Side-chain changes in a nanobody against a phage tail collar protein

The target was a phage tail collar domain-containing protein: MEDYIGVIEQWAGHRCPEYFMFCEGQTLSIKNHEALFSIIGTLYGGDGRENFKLPDLRPSNHDWGNGPRYMICINGLYPDFF

The starting nanobody, numbered sequentially along its chain, was: EVQLVESGGGLVQPGGSLRLSCAASGRTSGIISVGWFRQAPGKGRELVASIYTLSGNTYYPDSVEGRFTISRDNAKRMVYLQMNSLRAEDTAVYYCAAKANNPDGSTYIYWGQGTQVTVSS

Structure prediction before any mutation:
């Protein structure tokens, strides 16, 4: 079962599953992540020409590293809007 | 399969304007971007504008930036190219093309028939 690109889910494990990245404000290249960029654009930052950013959904400055982390699908089903 | 049909080409004087339209029909799932390409006689196809259909982000090469504007109307399945301040070197056949999301990467795989734009005194 595949997820839609751009969906955000919580994950309880240490290792991020294949086709996901944890939402930690990372800068990604558009060339390597074009499908995700086509959905979220520069909504969370980036230059929109070579790069863009993921959301940063880490808990603020609190020591609760036992909770699940948010992850975003970077490869999967493409949502149809056009 | 998606079908793309261009319209709006024609003859215009230098400094003039034209608006090209690209109508998409059929199955559009998996289309991430639409671009306008042009091809002058004896030359390869050159991307002159692109737009990501969901996010709306656009791209233009230096040769047309400030003069060409791409836009879309997703409800009507239309993409437009507004061309202002046209020059003789803009003379070409203009093609609408759609880029699909593929496991191996994204490529322009759907192409319209082209519409001729001629800029001449």
């Amino acid at each position: 079962m595949e997820d839609y690109i751009g969906v955000i889910e919580q994950w309880a494990g240490h290792r991020c599953p294949e086709y996901f990245m944890f939402c930690e404000g990372q800068t990604l290249s558009i060339k390597n992540h074009e499908a995700l960029f086509s959905i979220i654009g520069t909504l969370y930052g980036g230059d929109g020409r070579e790069n863009f950013k993921l959301p940063d959904l880490r808990p603020s400055n609190h020591d609760w590293g036992n909770g699940p982390r948010y992850m975003i699908c970077i490869n999967g089903l493409y949502p149809d809007f056009f | 399969e998606v079908q793309l049909v261009e319209s709006g080409g024609g003859l215009v004087q230098p400094g003039g304007s034209l608006r090209l339209s690209c109508a998409a029909s059929g199955r559009t799932s998996g289309i991430i971007s639409v671009g306008w390409f042009r091809q002058a006689p004896g030359k390869g196809r050159e991307l002159v504008a692109s737009i990501y259909t969901l996010s709306g982000n656009t791209y233009y090469p230096d040769s047309v930036e400030g003069r060409f504007t791409i836009s879309r109307d997703n409800a009507k399945r239309m993409v437009y190219l507004q061309m202002n301040s046209l020059r003789a070197e803009d003379t070409a056949v203009y093609y609408c093309a759609a880029k699909a999301n593929n496991p191996d990467g994204s490529t322009y795989i759907y192409w319209g028939q082209g519409t001729q734009v001629t800029v001449s005194s």

All structures and binding effects described here were computed, not measured.

1. Binding to the target was examined for the S55A mutant, and the prediction was a gain over the starting design. In the binder's CDR2, S55 had made a backbone-to-backbone hydrogen bond with target S38, a helix residue. Alanine kept that bond, which needs no side chain, and also packed against S38. A small nonpolar group probably suited this close approach better than a hydroxyl, which is costly to take out of water. S55A was carried forward in the running best.

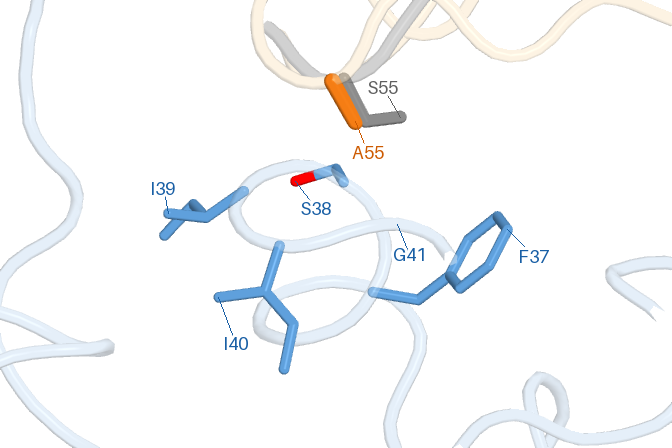
S55A beside target residues F37 to G41, with the old side chain gray, the new one orange and the target's residues blue. The close-ups each come from a single predicted structure, whose polar contacts are dashed; the discussion ignores those that don't recur across predictions.

2. The next mutant, S29N with G30L in CDR1, was a predicted regression from the running best. Asparagine lay against target D80 just as serine had. G30 had only grazed target Y78, and leucine found no lasting partner. The added bulk thus bought no new contact, and losing glycine's flexibility may have strained the loop. Neither change was kept.

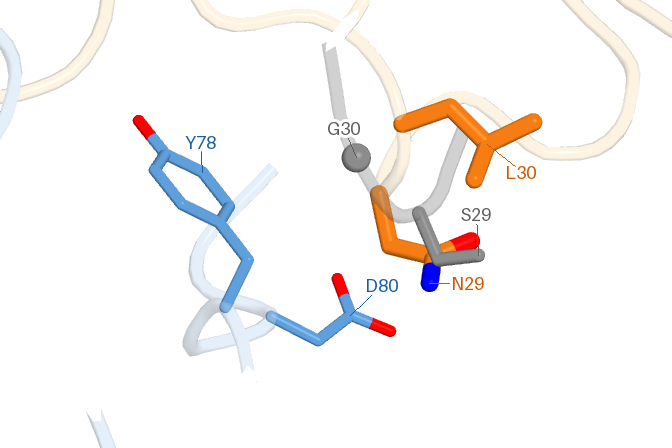
S29N and G30L, shown with target Y78 and D80.

3. With T28I and N57S, the binder was expected to bind less tightly. In CDR1, T28 had hydrogen-bonded to target D80 and to the backbone of target F82. Isoleucine still rested on F82 but, lacking a hydroxyl, made neither bond. In CDR2, position 57 touched target F37 before and after. The missing bonds offered the likelier explanation, although the two changes were not separated. Both were dropped.

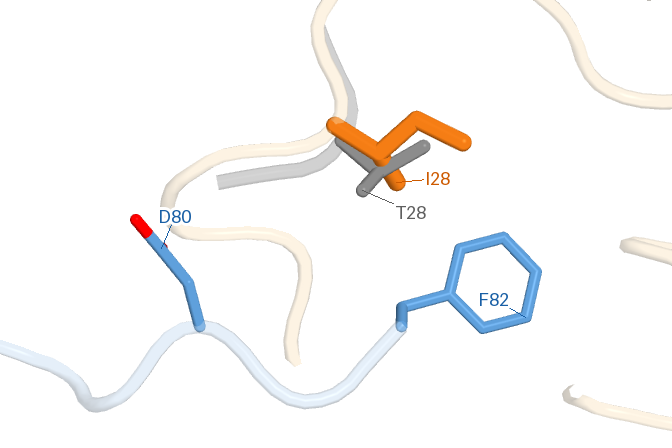
T28I, shown with target D80 and F82.

4. For N101M in CDR3, the computed result was a loss in binding relative to the running best. Asparagine had brushed target I5, A35 and Y78, whereas methionine settled against I5 alone. Reaching I5 was apparently of little value, though the contacts did not fully explain the loss. The binder kept N101.

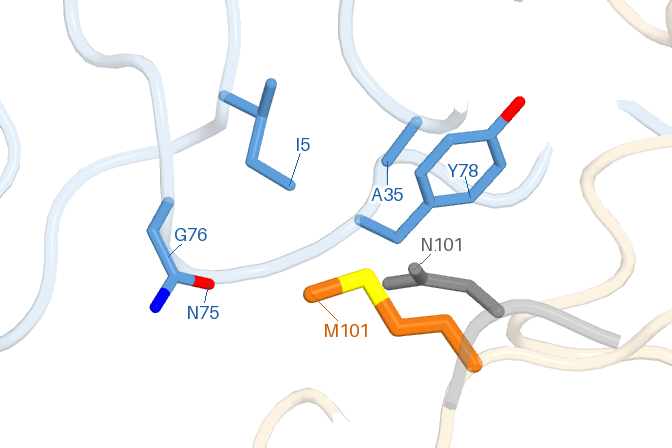
N101M among target I5, A35, N75, G76 and Y78.

5. Pairing G30L with K99A gave a large predicted regression. The mutant could not be placed reliably on the target, so its contacts were unknown. Alanine could not replace the salt bridge from K99 in CDR3 to target E34, while G30 had offered only a glancing touch on target Y78. Because mutant 2 had held a defined position despite G30L, suspicion fell mainly on the lost charge. Both changes were discarded.

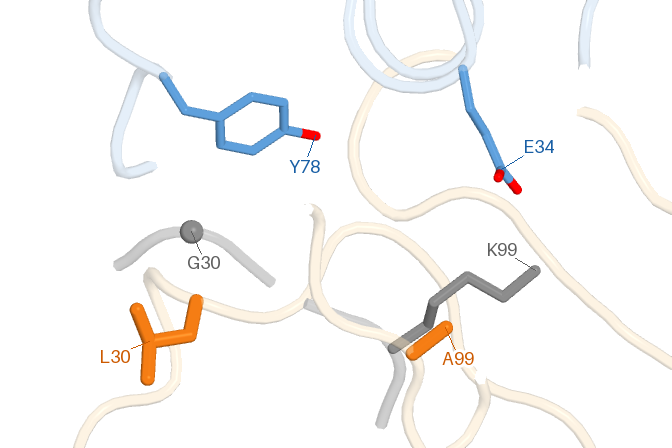
K99A and G30L, shown with target E34 and Y78.

6. With T53M and S106N, the binder was expected to bind more tightly. Methionine in CDR2 lay against target F82, as threonine had. In CDR3, the longer asparagine turned a marginal contact with target E34 into a hydrogen bond. Elsewhere, binder N57 gained a hydrogen bond to target T42 and binder N101 settled on target Y78, while target F82 lost its contact with binder A24 and its backbone bond to binder T28. Either change could have driven the gain, and both entered the running best.

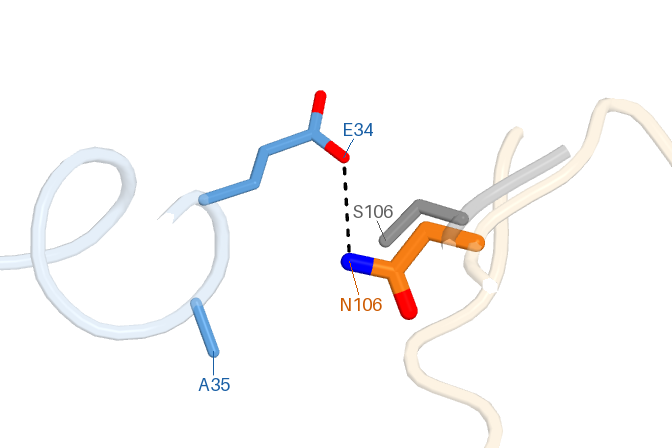
S106N beside target E34 and A35.

7. Binding was next modelled for N106Y, and the result was approximate parity with the running best. Tyrosine gave up the hydrogen bond to target E34 and leaned on neighbouring A35. Binder I31 and M53 gained contact with target F81, while binder N101 left target Y78. New packing may have offset the lost bond, which appeared to be replaceable. N106 stayed.

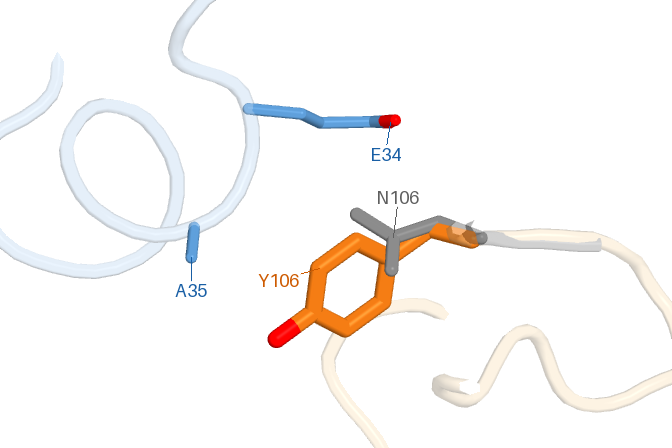
N106Y beside target E34 and A35.

8. The reversion A55S was a predicted step back from the running best. Serine preserved the backbone bond with target S38 but lost the packing against it. The bond from binder N57 to target T42 also disappeared, and contacts around target F81 and F82 were reshuffled. This mirrored mutant 1 and supported the inference that a plain methyl group fitted better here. A55 was retained.

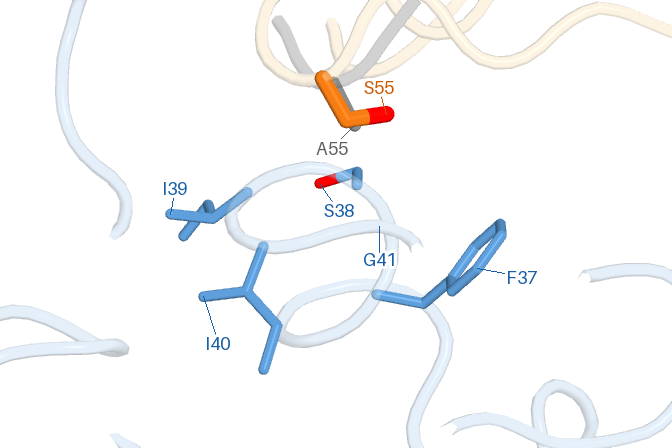
A55S beside target F37, S38, I39, I40 and G41.

9. With M53I, the binder was expected to bind about as tightly as before. Methionine had touched target F82, and isoleucine touched both F81 and F82. Binder R77 also reached F82, but binder L54 lost target Y78. The two terminal aromatic rings of the target seemed to accept either hydrophobic shape. The running best kept M53.

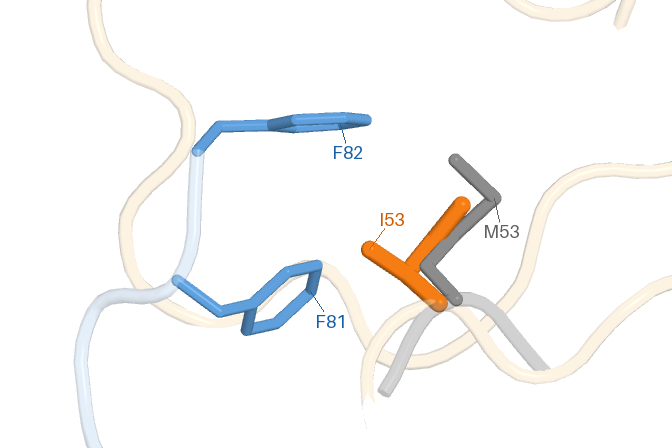
M53I, shown with target F81 and F82.

10. For A55S combined with N101R, the prediction was a large loss in binding. In the running best, A55 had packed against target S38 and N101 against target Y78, but the mutant gave no trustworthy arrangement to compare. Since A55S alone had cost less, arginine probably added to the damage, perhaps by bringing a long, charged side chain to a largely nonpolar patch. The pair was rejected.

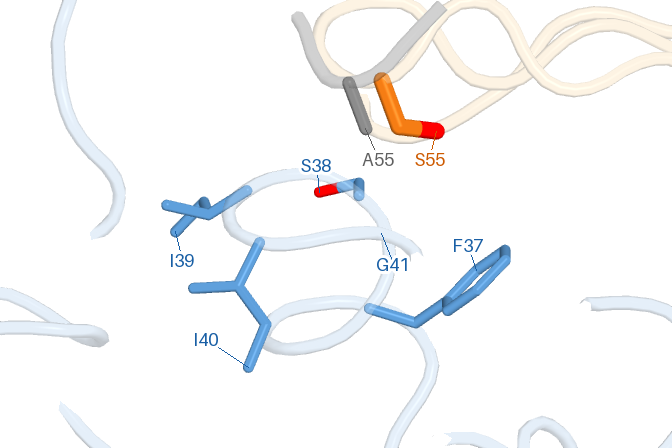
A55S, shown with the target stretch from F37 to G41.

11. The single change K99H was a severe predicted regression. Lysine had formed the salt bridge with target E34, and with histidine no dependable binding geometry emerged. Histidine is shorter and mostly uncharged at neutral pH. This mutant isolated position 99 and, in agreement with mutant 5, suggested that E34 needed a positive partner with enough reach. K99 remained.

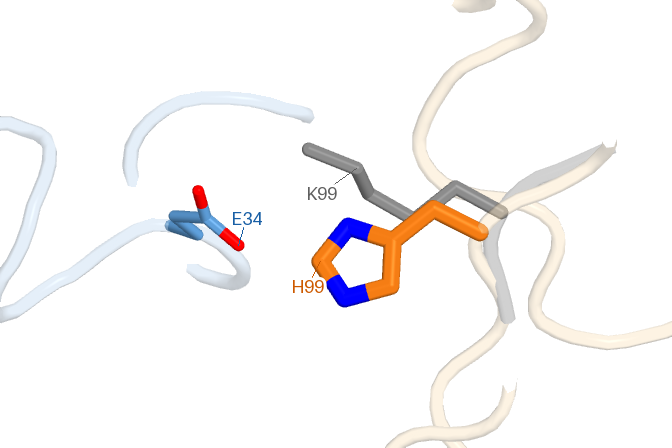
K99H, shown with target E34.

12. With I31F and Y52W, the binder was expected to bind far less tightly. In CDR2, Y52 had hydrogen-bonded to target E34 while lying across E34, F37 and S38. Tryptophan kept that packing and added target I30, but lost the bond. In CDR1, phenylalanine met target F81, where isoleucine had only skimmed target Y78. Binder L54 gained a backbone bond with target S38, and binder N101 lost Y78. The extra contacts may have failed to make up for the tyrosine hydroxyl, though bulk at either position could also have hurt. Neither change survived.

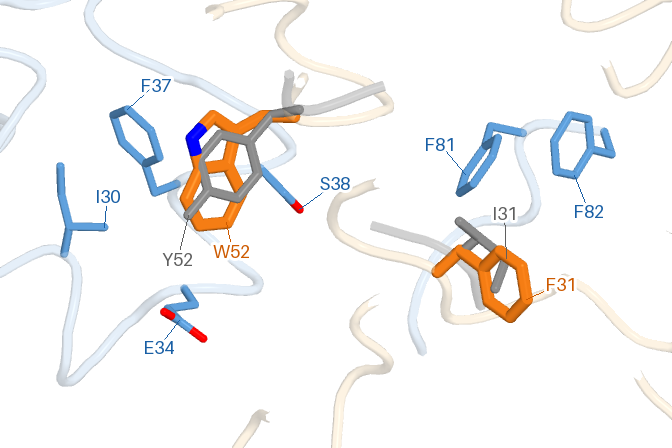
Y52W and I31F among target I30, E34, F37, S38, F81 and F82.

13. Binding was examined for Y52L with N106S, and the computed result was a large loss. Leucine still met target F37 and S38 but neither touched nor bonded to E34. Binder I32, A55 and N57 lost their packing on target E34, S38 and F37, respectively. Serine at 106 bonded to E34 through both backbone and side chain, and some new packing appeared on target S38 and F81, yet this did not compensate. Together with mutant 12, the result pointed to Y52 as an anchor, although neither mutant isolated it. The running best stood.

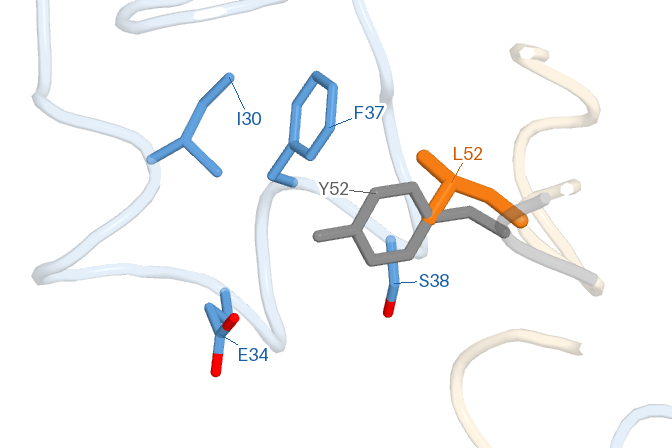
Y52L among target I30, E34, F37 and S38.

14. The L54W mutant showed essentially no predicted change from the running best. In CDR2, leucine had sat among target I39, Y78 and F81. Tryptophan kept these partners, extended to target P79 and D80, and hydrogen-bonded to the P79 backbone. Binder M53, R72 and N74 gained contact with F81, while binder N101 lost Y78. The contacts did not explain why this broader footprint brought no benefit. L54 was kept.

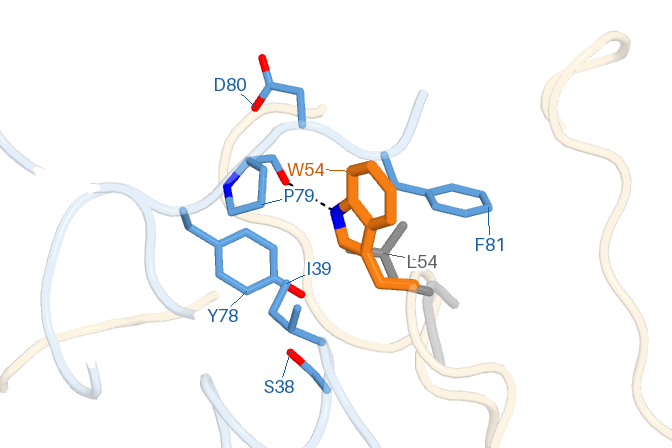
L54W among target S38, I39 and Y78 to F81.

15. With L54Y and N101S, weaker binding was expected. Tyrosine held on to target I39 and F81 but lost Y78, whereas serine still touched Y78 as asparagine had. The hydrogen bond from binder N57 to target T42 was also lost. Size alone was an unlikely cause at position 54, since tryptophan had been tolerated. A hydroxyl in this nonpolar cluster, or the smaller residue at 101, may have been responsible. Both changes were set aside.

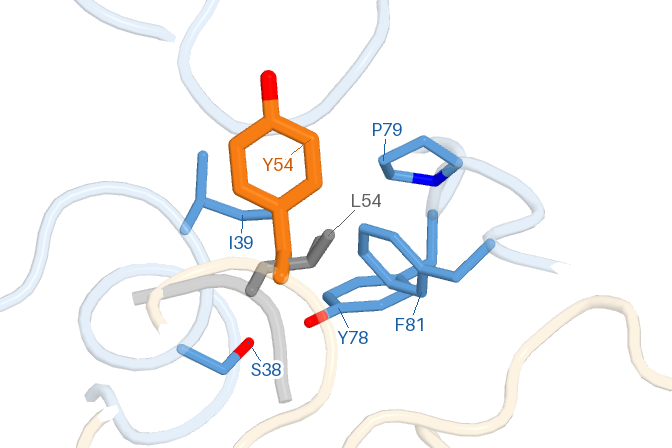
L54Y among target S38, I39, Y78, P79 and F81.

16. For I32V with N57S, the modelled result was a large loss in binding. In CDR1, isoleucine had spanned target E34 and Y78, but valine reached only Y78. Serine at 57 stayed against target F37 without bonding to target T42, and framework N74 shifted from target F82 to F81. Each shorter side chain apparently fell short of one partner, and their shares of the loss could not be separated. I32 and N57 remained.

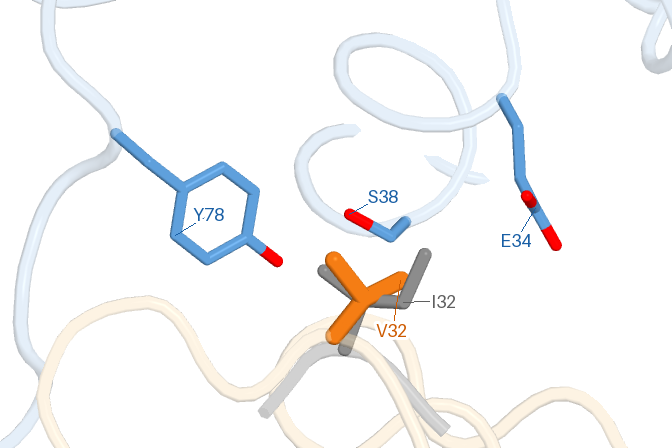
I32V, shown with target E34, S38 and Y78.

17. The combination of T28S and N101L was a large predicted improvement on the running best. T28 had by this stage only rested on target F82, whereas serine touched both F81 and F82 and hydrogen-bonded to the F81 backbone. Leucine at 101 kept target Y78 and added target A35. Binder I31 and M53 gained F81 and binder I32 gained target S38, while binder N74 lost F82. The smaller serine may have let the target's tail settle closer, and branched leucine seemed to fit between A35 and Y78, where methionine had instead reached for I5. Neither change was tested alone, and both were kept.

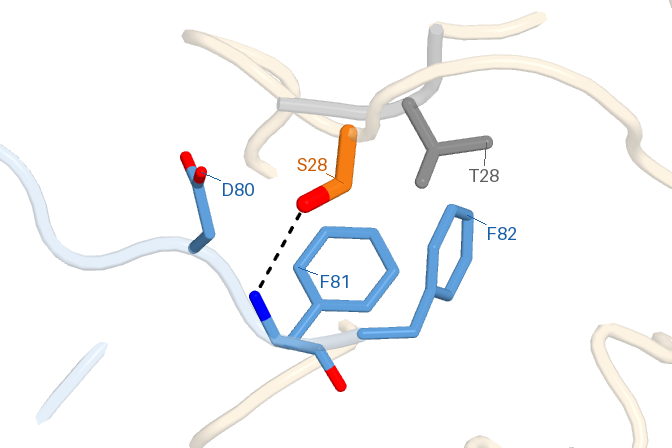
T28S beside target D80, F81 and F82.

The best design overall carried T28S, T53M, S55A, N101L and S106N. It was predicted to bind far better than the start, with a confidently modelled interface, and its sequence was: EVQLVESGGGLVQPGGSLRLSCAASGRSSGIISVGWFRQAPGKGRELVASIYMLAGNTYYPDSVEGRFTISRDNAKRMVYLQMNSLRAEDTAVYYCAAKALNPDGNTYIYWGQGTQVTVSS

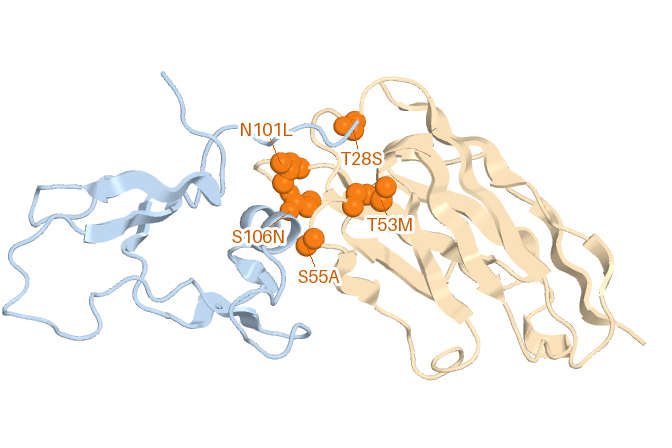
The whole final complex, with the target pale blue, the binder pale orange and the side chains that differ from the start as orange spheres.

The predictions favored a binder that gripped two parts of this target. The first was the helical surface around target E34, F37 and S38. There they favored a long, positive side chain at binder position 99 and, on the evidence of paired changes, a tyrosine at 52 that both packed and hydrogen-bonded. Alanine suited the close backbone approach at 55. Isoleucine at 32 and asparagine at 57 appeared to supply useful reach, while 106 accepted either asparagine or tyrosine.

The second was the target's aromatic tail of Y78, F81 and F82, where the predictions favored mostly hydrophobic partners: methionine or isoleucine at binder position 53, leucine or tryptophan at 54, and leucine at 101 together with a small hydrogen-bonding serine at 28. They disfavored replacing binder K99, serine at 55 and methionine at 101, along with combinations that replaced Y52 or G30, shortened I32 or N57, or introduced I28, Y54 or R101. Extra contacts alone did not reliably improve predicted binding, and they never rescued a mutant that had lost the bond from binder Y52 to target E34.